A binder for this site on Thioalkalivibrio thioredoxin had to meet two kinds of chemistry at once. Across helices and adjoining loops, charged arginine and glutamate side chains lay beside alanine, valine and phenylalanine. Covering nonpolar groups generally pays, whereas covering a charge takes away water that a new partner must replace.

The target sequence was: MSQSSSADKPGASGDLPALDAGGFHHRLQEVPGAAVVLFTRRGCSACHAMGDALRRWQVEGDAPALFCVDAEVDTALVREFEVFHLPALFVFVDGEYHGPLQTPPRVPLLRQALQARLRLPPEEAP

The starting binder, a nanobody, was: QVQLVQSGGGLVQAGGSLRLSCAASVRPISDLSIGWYRQAPGKQRELVADINKEGRTKYADSGKGRFTISRDNAKNTVYLQMNRLKPEDTAVYYCHALDFSGNPLSAWGQGTQVTVSS

Predicted starting complex, target first:
Amino acid sequence: MSQSSSADKPGASGDLPALDAGGFHHRLQEVPGAAVVLFTRRGCSACHAMGDALRRWQVEGDAPALFCVDAEVDTALVREFEVFHLPALFVFVDGEYHGPLQTPPRVPLLRQALQARLRLPPEEAP
Amino acid sequence: QVQLVQSGGGLVQAGGSLRLSCAASVRPISDLSIGWYRQAPGKQRELVADINKEGRTKYADSGKGRFTISRDNAKNTVYLQMNRLKPEDTAVYYCHALDFSGNPLSAWGQGTQVTVSS
């Protein structure tokens, strides 16, 4: 029932599919277009607020593919992306790192931030 | 808030072994994720191995099968055992502590030179 071995396990942000260090890059390469990845942990109220906003965005129907990473578990990913503060959001385009998002956890602002980020060239991954 | 003191580097012939140590103070190592990085001259620092708070390990391809990260909570120390060393393993090795529970923490050890001669 919930014993899938795929990269789409429930994550620290509830219903968002979780990525772990073993499947991260492979899974993102399967996503055409934009994907947004939330680095999060349990017991972090700002993280929960961002997760809630992302789930509301999914309901509105124009969200990119959304994923989460448990920063307490997948510390190799935390180190790879130099995540020193939570929550953190990163944009990938066609599986390639595009850049961070800095935004309050509200759907109109998330939408605006993503569109602005997508108009910029990709940054070099940390 | 955490200090990391490294030891165990040096000069070794190719094929040899070294064990690097990363001893923590102020905080118990059991509350931390520890990563080992290395930086060769003219190259960017790269992650070599990671151990999370539960003891799950992850290794970069360059050292997989040869390097082992481990933790001794009683000594408050994380180790990197490096076997079958190659000249391309020559680098300064750094340990890095990370903790996201409560107040976020990121701290680096001072670095230790590893030189592998042919």
């Amino acid at each position: 029932m919930s014993q899938s071995s795929s990269a789409d396990k429930p994550g620290a942000s509830g219903d968002l599919p979780a990525l772990d260090a073993g499947g991260f890059h492979h899974r993102l390469q399967e996503v055409p277009g934009a994907a947004v990845v939330l680095f999060t942990r349990r017991g972090c109220s700002a993280c929960h607020a961002m997760g809630d906003a992302l789930r509301r965005w999914q309901v509105e129907g124009d969200a990119p593919a959304l994923f989460c990473v448990d920063a307490e578990v997948d510390t190799a990913l935390v180190r790879e992306f130099e995540v020193f503060h939570l929550p953190a959001l990163f944009v990938f385009v066609d599986g390639e790192y595009h850049g961070p998002l800095q935004t309050p956890p509200r759907v109109p602002l998330l939408r605006q931030a993503l569109q602005a980020r997508l108009r910029l060239p990709p940054e070099e991954a940390p | 808030q955490v200090q990391l003191v490294q030891s165990g580097g040096g000069l070794v012939q190719a094929g040899g072994s070294l064990r690097l140590s990363c001893a923590a103070s102020v905080r118990p190592i059991s509350d931390l994720s520890i990563g080992w990085y290395r930086q060769a001259p003219g190259k960017q620092r790269e992650l070599v191995a990671d151990i999370n708070k539960e003891g799950r390990t992850k290794y970069a391809d360059s050292g997989k099968g040869r390097f082992t990260i481990s933790r001794d909570n009683a000594k408050n120390t994380v180790y990197l055992q490096m076997n079958r060393l190659k000249p391309e393993d020559t680098a300064v090795y750094y340990c890095h502590a990370l903790d996201f529970s409560g107040n976020p923490l990121s701290a680096w050890g001072q670095g230790t030179q590893v030189t592998v001669s042919s």

Residues are numbered sequentially along each chain, not by an antibody scheme. All structures were modeled, so every effect on binding is a prediction rather than a measurement.

The first step, G35P, changed a CDR1 glycine that only grazed the target's Arg79. The predicted verdict on binding was strongly unfavorable. No reliable pose emerged, so the cause was uncertain, but proline restricts the backbone and removes an amide hydrogen, which may have distorted the strand.

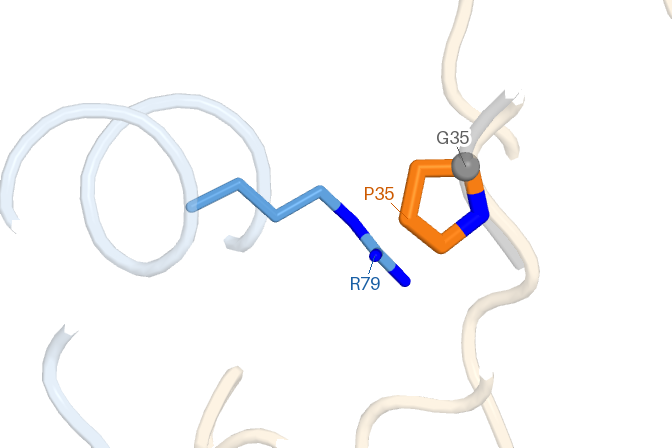
G35P is overlaid on the earlier pose near target Arg79, with the old side chain gray, the new one orange and target residues blue. Here and below, any dashes link polar atoms that lie close in one sampled model; the description keeps to bonds found in a majority of the models.

G35D gave the same glycine, at the edge of the target's Arg79, an acidic side chain. Carrying it, the binder was predicted to bind far worse than the starting design and could not be placed with confidence. Since even a complementary charge failed, space may have been the limitation.

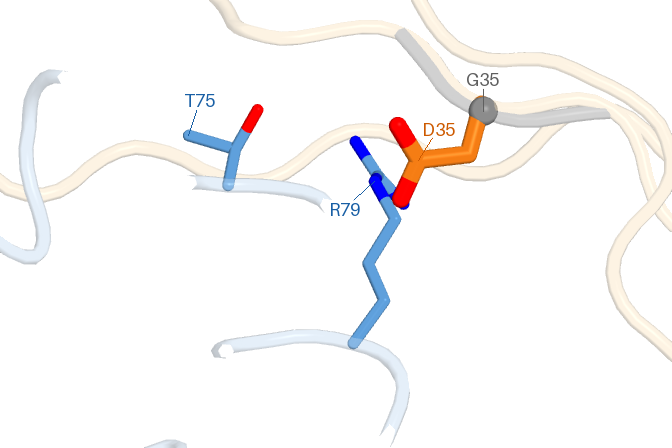
G35D is overlaid on the earlier pose beside target Thr75 and Arg79.

L98Q replaced a CDR3 leucine that rested against the target's Val78 and Arg79. With this edit, computed binding came out weaker. The new contacts were uncertain, but a polar amide probably made a poorer cover for valine and the hydrocarbon stem of arginine.

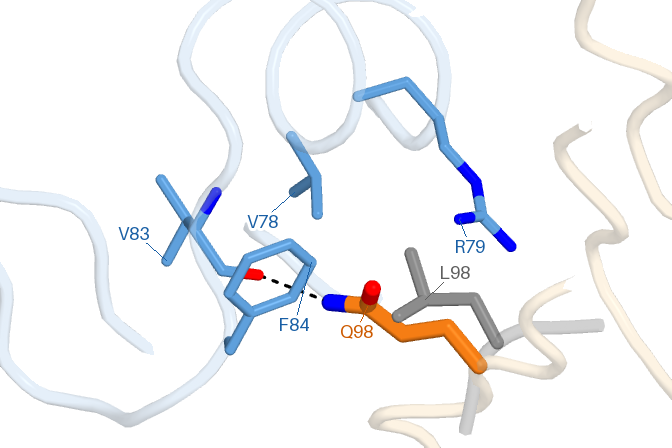
L98Q is shown with target Val78, Arg79, Val83 and Phe84.

F100D altered a CDR3 phenylalanine whose ring lay among the target's Ala71, Val78, Val83, Phe84 and Leu86, and whose backbone hydrogen-bonded to Arg41. According to the model, the edit greatly decreased binding, leaving no convincing pose. A carboxylate was probably costly to bury in such nonpolar surroundings.

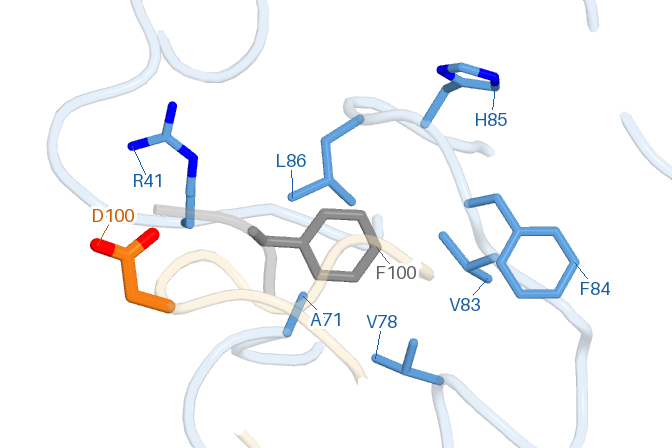
F100D is overlaid on the earlier pose among target Ala71, Val78, Val83, Phe84 and Leu86.

F100R exchanged that same ring in the nonpolar patch for a long, positive side chain. The starting sequence, still the working design, was predicted to be the better binder by far. The variant found no dependable pose, and the failure of both charges suggested that the hydrophobic ring itself mattered.

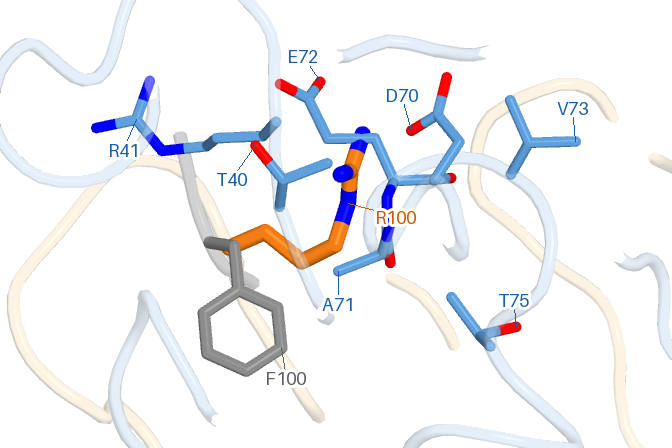
F100R is overlaid on the earlier pose near target Arg41, Asp70, Ala71, Glu72 and Thr75.

K53S/K58N removed two CDR2 lysines: Lys53 formed a salt bridge with the target's Glu72, and Lys58 lay against its Ala21 and Ala76. The computed verdict was strongly unfavorable, with no trustworthy pose. Losing the salt bridge was a plausible cause, though this step could not separate the edits.

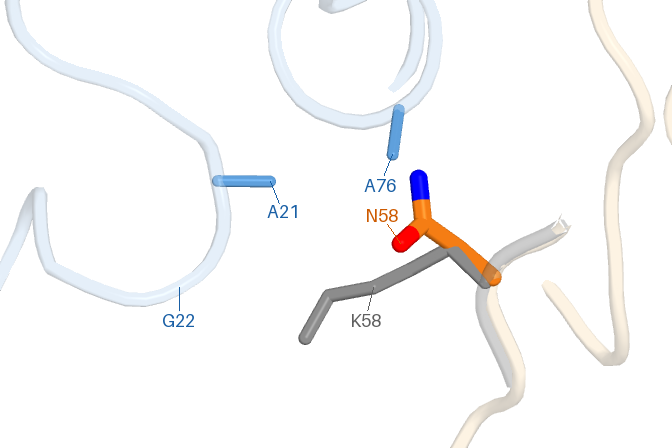
K58N is overlaid on the earlier pose beside target Ala21, Gly22 and Ala76.

K58V changed only the lysine touching the target's Ala21 and Ala76. Carrying it, the binder was predicted to bind better, and it became the working design. Val58 kept just the Ala76 contact. A compact hydrocarbon may have covered that alanine without the cost of confining a flexible, charged chain.

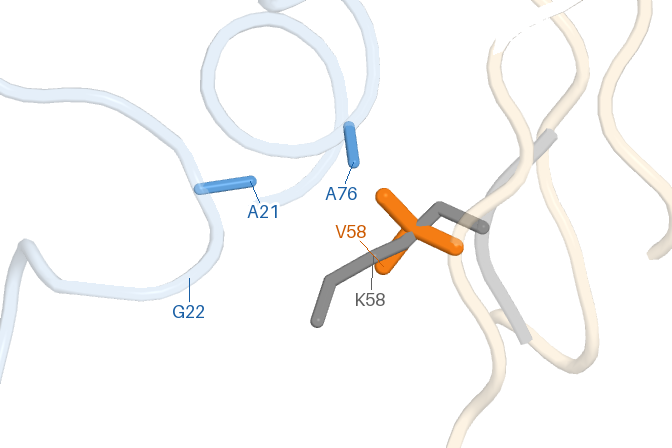
K58V is shown with target Ala21, Gly22 and Ala76.

P104L replaced a CDR3 proline that had no lasting contact with the target. Modeled binding came out much stronger, and the edit was carried forward. Leu104 reached the target's Val83, Phe84 and His85. Meanwhile the binder's Phe100 left target Val78 and Phe84, lost its backbone hydrogen bond to Arg41, and settled against Arg41, Glu72 and Thr75. The gain probably came from leucine covering nonpolar surface, perhaps helped by a loop freed from proline's constraint.

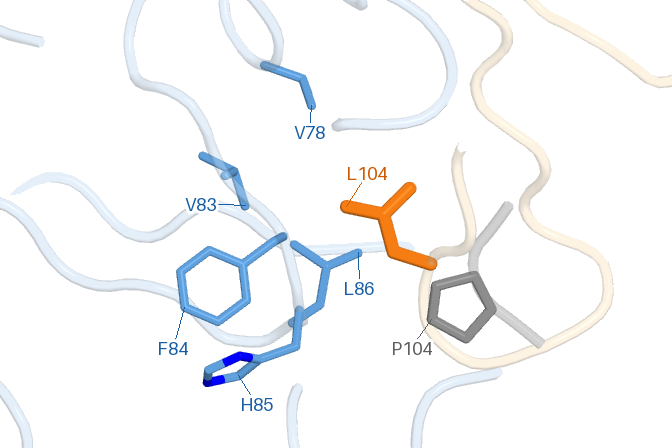
P104L is shown with target Val78, Val83, Phe84, His85 and Leu86.

F100N put a small amide in place of the ring, which now touched the target's Arg41, Ala71, Glu72 and Thr75. In the model, this sharply decreased binding and left the pose unresolved. Even among more polar neighbors, the broad face of phenylalanine seemed to be needed.

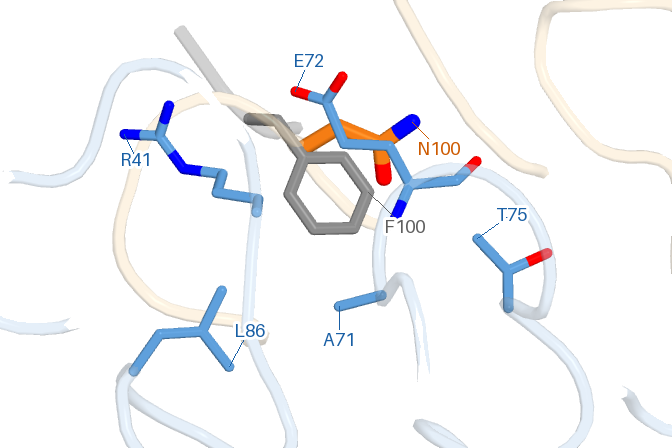
F100N is overlaid on the earlier pose near target Arg41, Ala71, Glu72, Thr75 and Leu86.

E54Y/H96E changed a CDR2 glutamate with no regular partner and a CDR3 histidine that hydrogen-bonded to the target's Arg79 through both backbone and side chain. The working design was outperformed in the prediction, so both edits were kept. Tyr54 lay against target Val73, while Glu96 retained the backbone bond and formed a salt bridge with Arg79. The binder's Lys53 also regained the bridge to target Glu72 seen at the start. Added packing and better charge pairing could each have contributed.

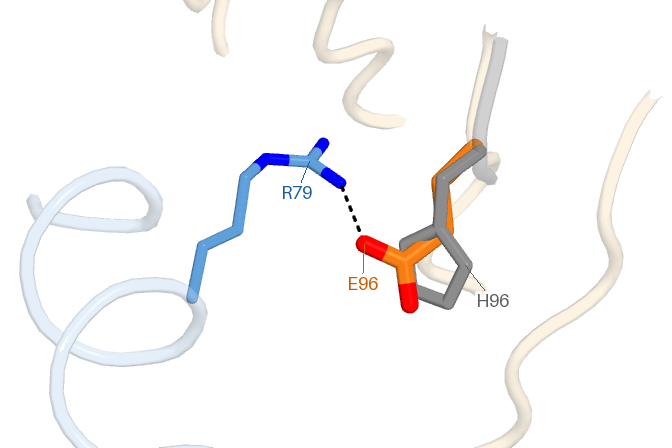
H96E is shown with target Arg79.

G35Y/Y54F enlarged the glycine that skimmed the target's Arg79 and removed the hydroxyl from the tyrosine on its Val73. For this pair, the predicted verdict was heavily unfavorable, and no credible pose was found. Crowding at binder position 35 would fit the earlier results there, although a cost from Y54F could not be excluded.

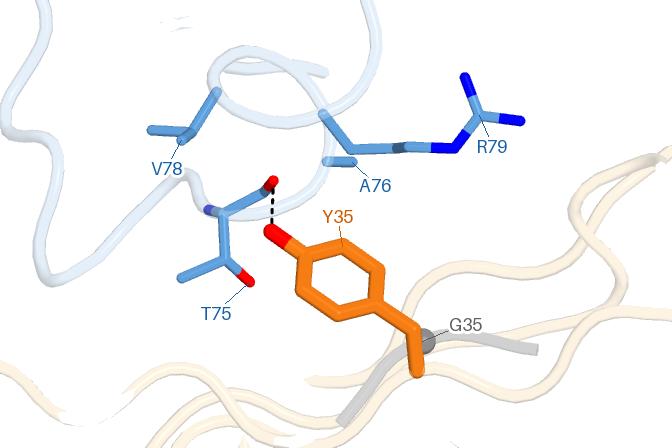
G35Y is shown with target Thr75, Ala76, Val78 and Arg79.

S33D altered a CDR1 serine that sat against the target's Thr75 and hydrogen-bonded to both Thr75 and Arg79. Carrying aspartate, the binder was expected to bind far worse than the working design. Its placement was uncertain, but the larger, charged group may have disrupted a close network suited to a hydroxyl, which can donate hydrogen bonds as well as accept them.

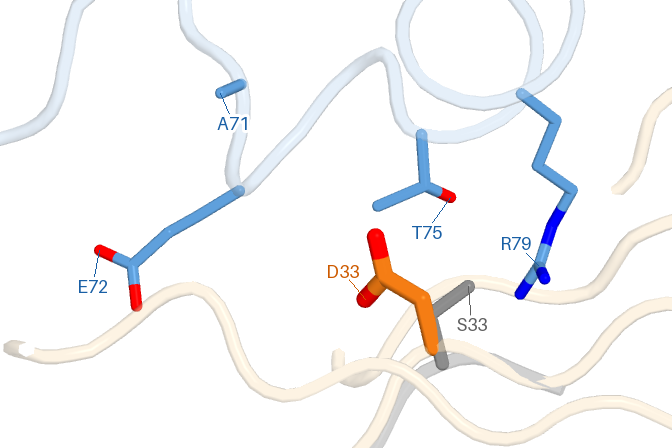
S33D is overlaid on the earlier pose near target Ala71, Glu72, Thr75 and Arg79.

E96H/G102D reverted the glutamate paired with the target's Arg79 and replaced a CDR3 glycine whose backbone bonded to its Arg41. Computed binding came out about equal, and the working design stayed unchanged. His96 hydrogen-bonded to Arg79 in place of the salt bridge, while Asp102 made no persistent contact. Neither lost interaction appeared essential, unless the two edits offset each other.

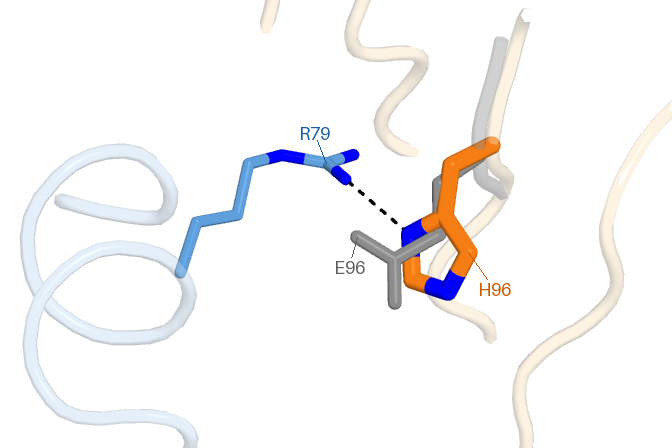
E96H is shown with target Arg79.

K53D reversed the charge of the CDR2 lysine paired with the target's Glu72. According to the model, binding fell steeply, and no pose could be trusted. An attraction had probably turned into repulsion between two carboxylates, in keeping with the earlier loss when K53S was one of a pair.

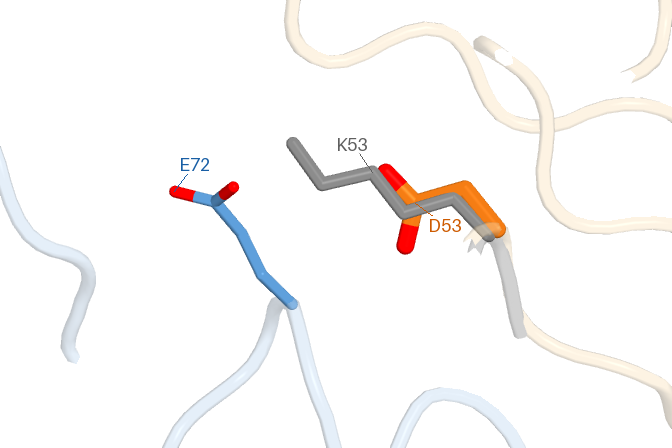
K53D is overlaid on the earlier pose beside target Glu72.

R56G/L104A trimmed a CDR2 arginine that by then only brushed the target's Val73, along with the leucine covering its Val83 and Phe84. The working design remained the better predicted binder. Gly56 had no stable contact, and Ala104 scarcely reached target Phe84 and His85. The binder's Gly102 and Asn103 also lost their backbone bonds to target Arg41, and Asn103 its bond to the backbone of Leu86. Leucine may have both covered the patch and steadied CDR3, though R56G could have shared the blame.

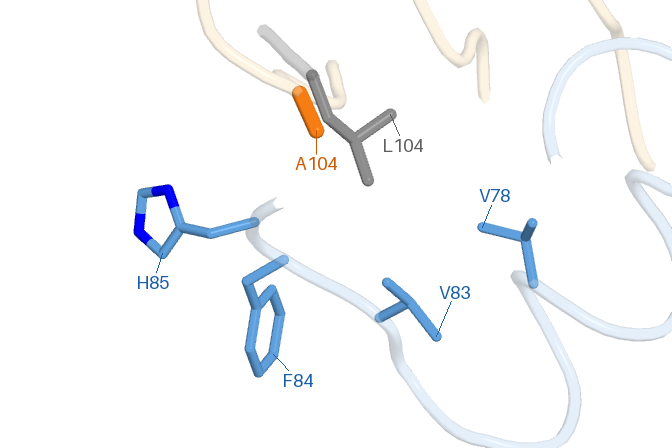
L104A is shown with target Val78, Val83, Phe84 and His85.

The best design overall carried E54Y/K58V/H96E/P104L. It had a confidently modeled interface and was predicted to bind far better than the start.

Its sequence was: QVQLVQSGGGLVQAGGSLRLSCAASVRPISDLSIGWYRQAPGKQRELVADINKYGRTVYADSGKGRFTISRDNAKNTVYLQMNRLKPEDTAVYYCEALDFSGNLLSAWGQGTQVTVSS

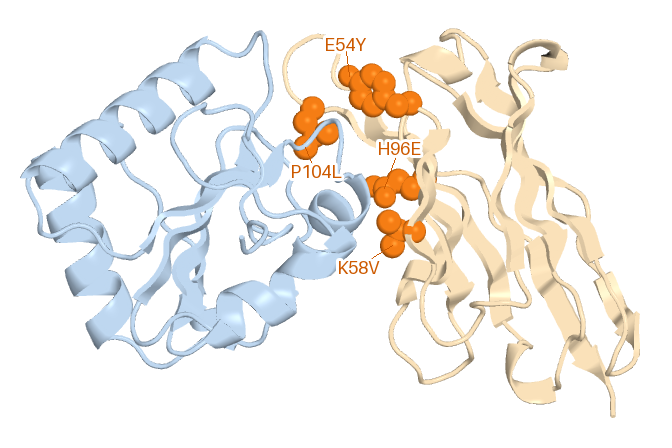
The final complex is shown with the target pale blue, the binder pale orange and the side chains that differ from the start as orange spheres.

The predictions favored a binder that surrounded the target's Thr75 and Arg79 with closely fitted partners. The binder's Ser33 and Asp50 bonded to both, while Tyr37, Leu47 and Leu98 lay against the arginine, and either glutamate or histidine appeared workable at position 96. In CDR2, the models favored a positive residue at 53 facing target Glu72 and a compact hydrophobe at 58 against Ala76. Tyrosine at 54 covered target Val73, though its benefit was never isolated. In CDR3, they favored sizable hydrophobic side chains: leucine at 98, phenylalanine at 100, and leucine at 104 over the target's Val83 and Phe84.

The predictions argued against polar or charged replacements at binder positions 98 and 100, an acid at 53, and probably anything larger than glycine at 35. A nearby opposite charge was not enough to justify an edit: aspartate at either 33 or 35 fared badly despite the target's Arg79, which suggested that a side chain had to fit before its charge could help.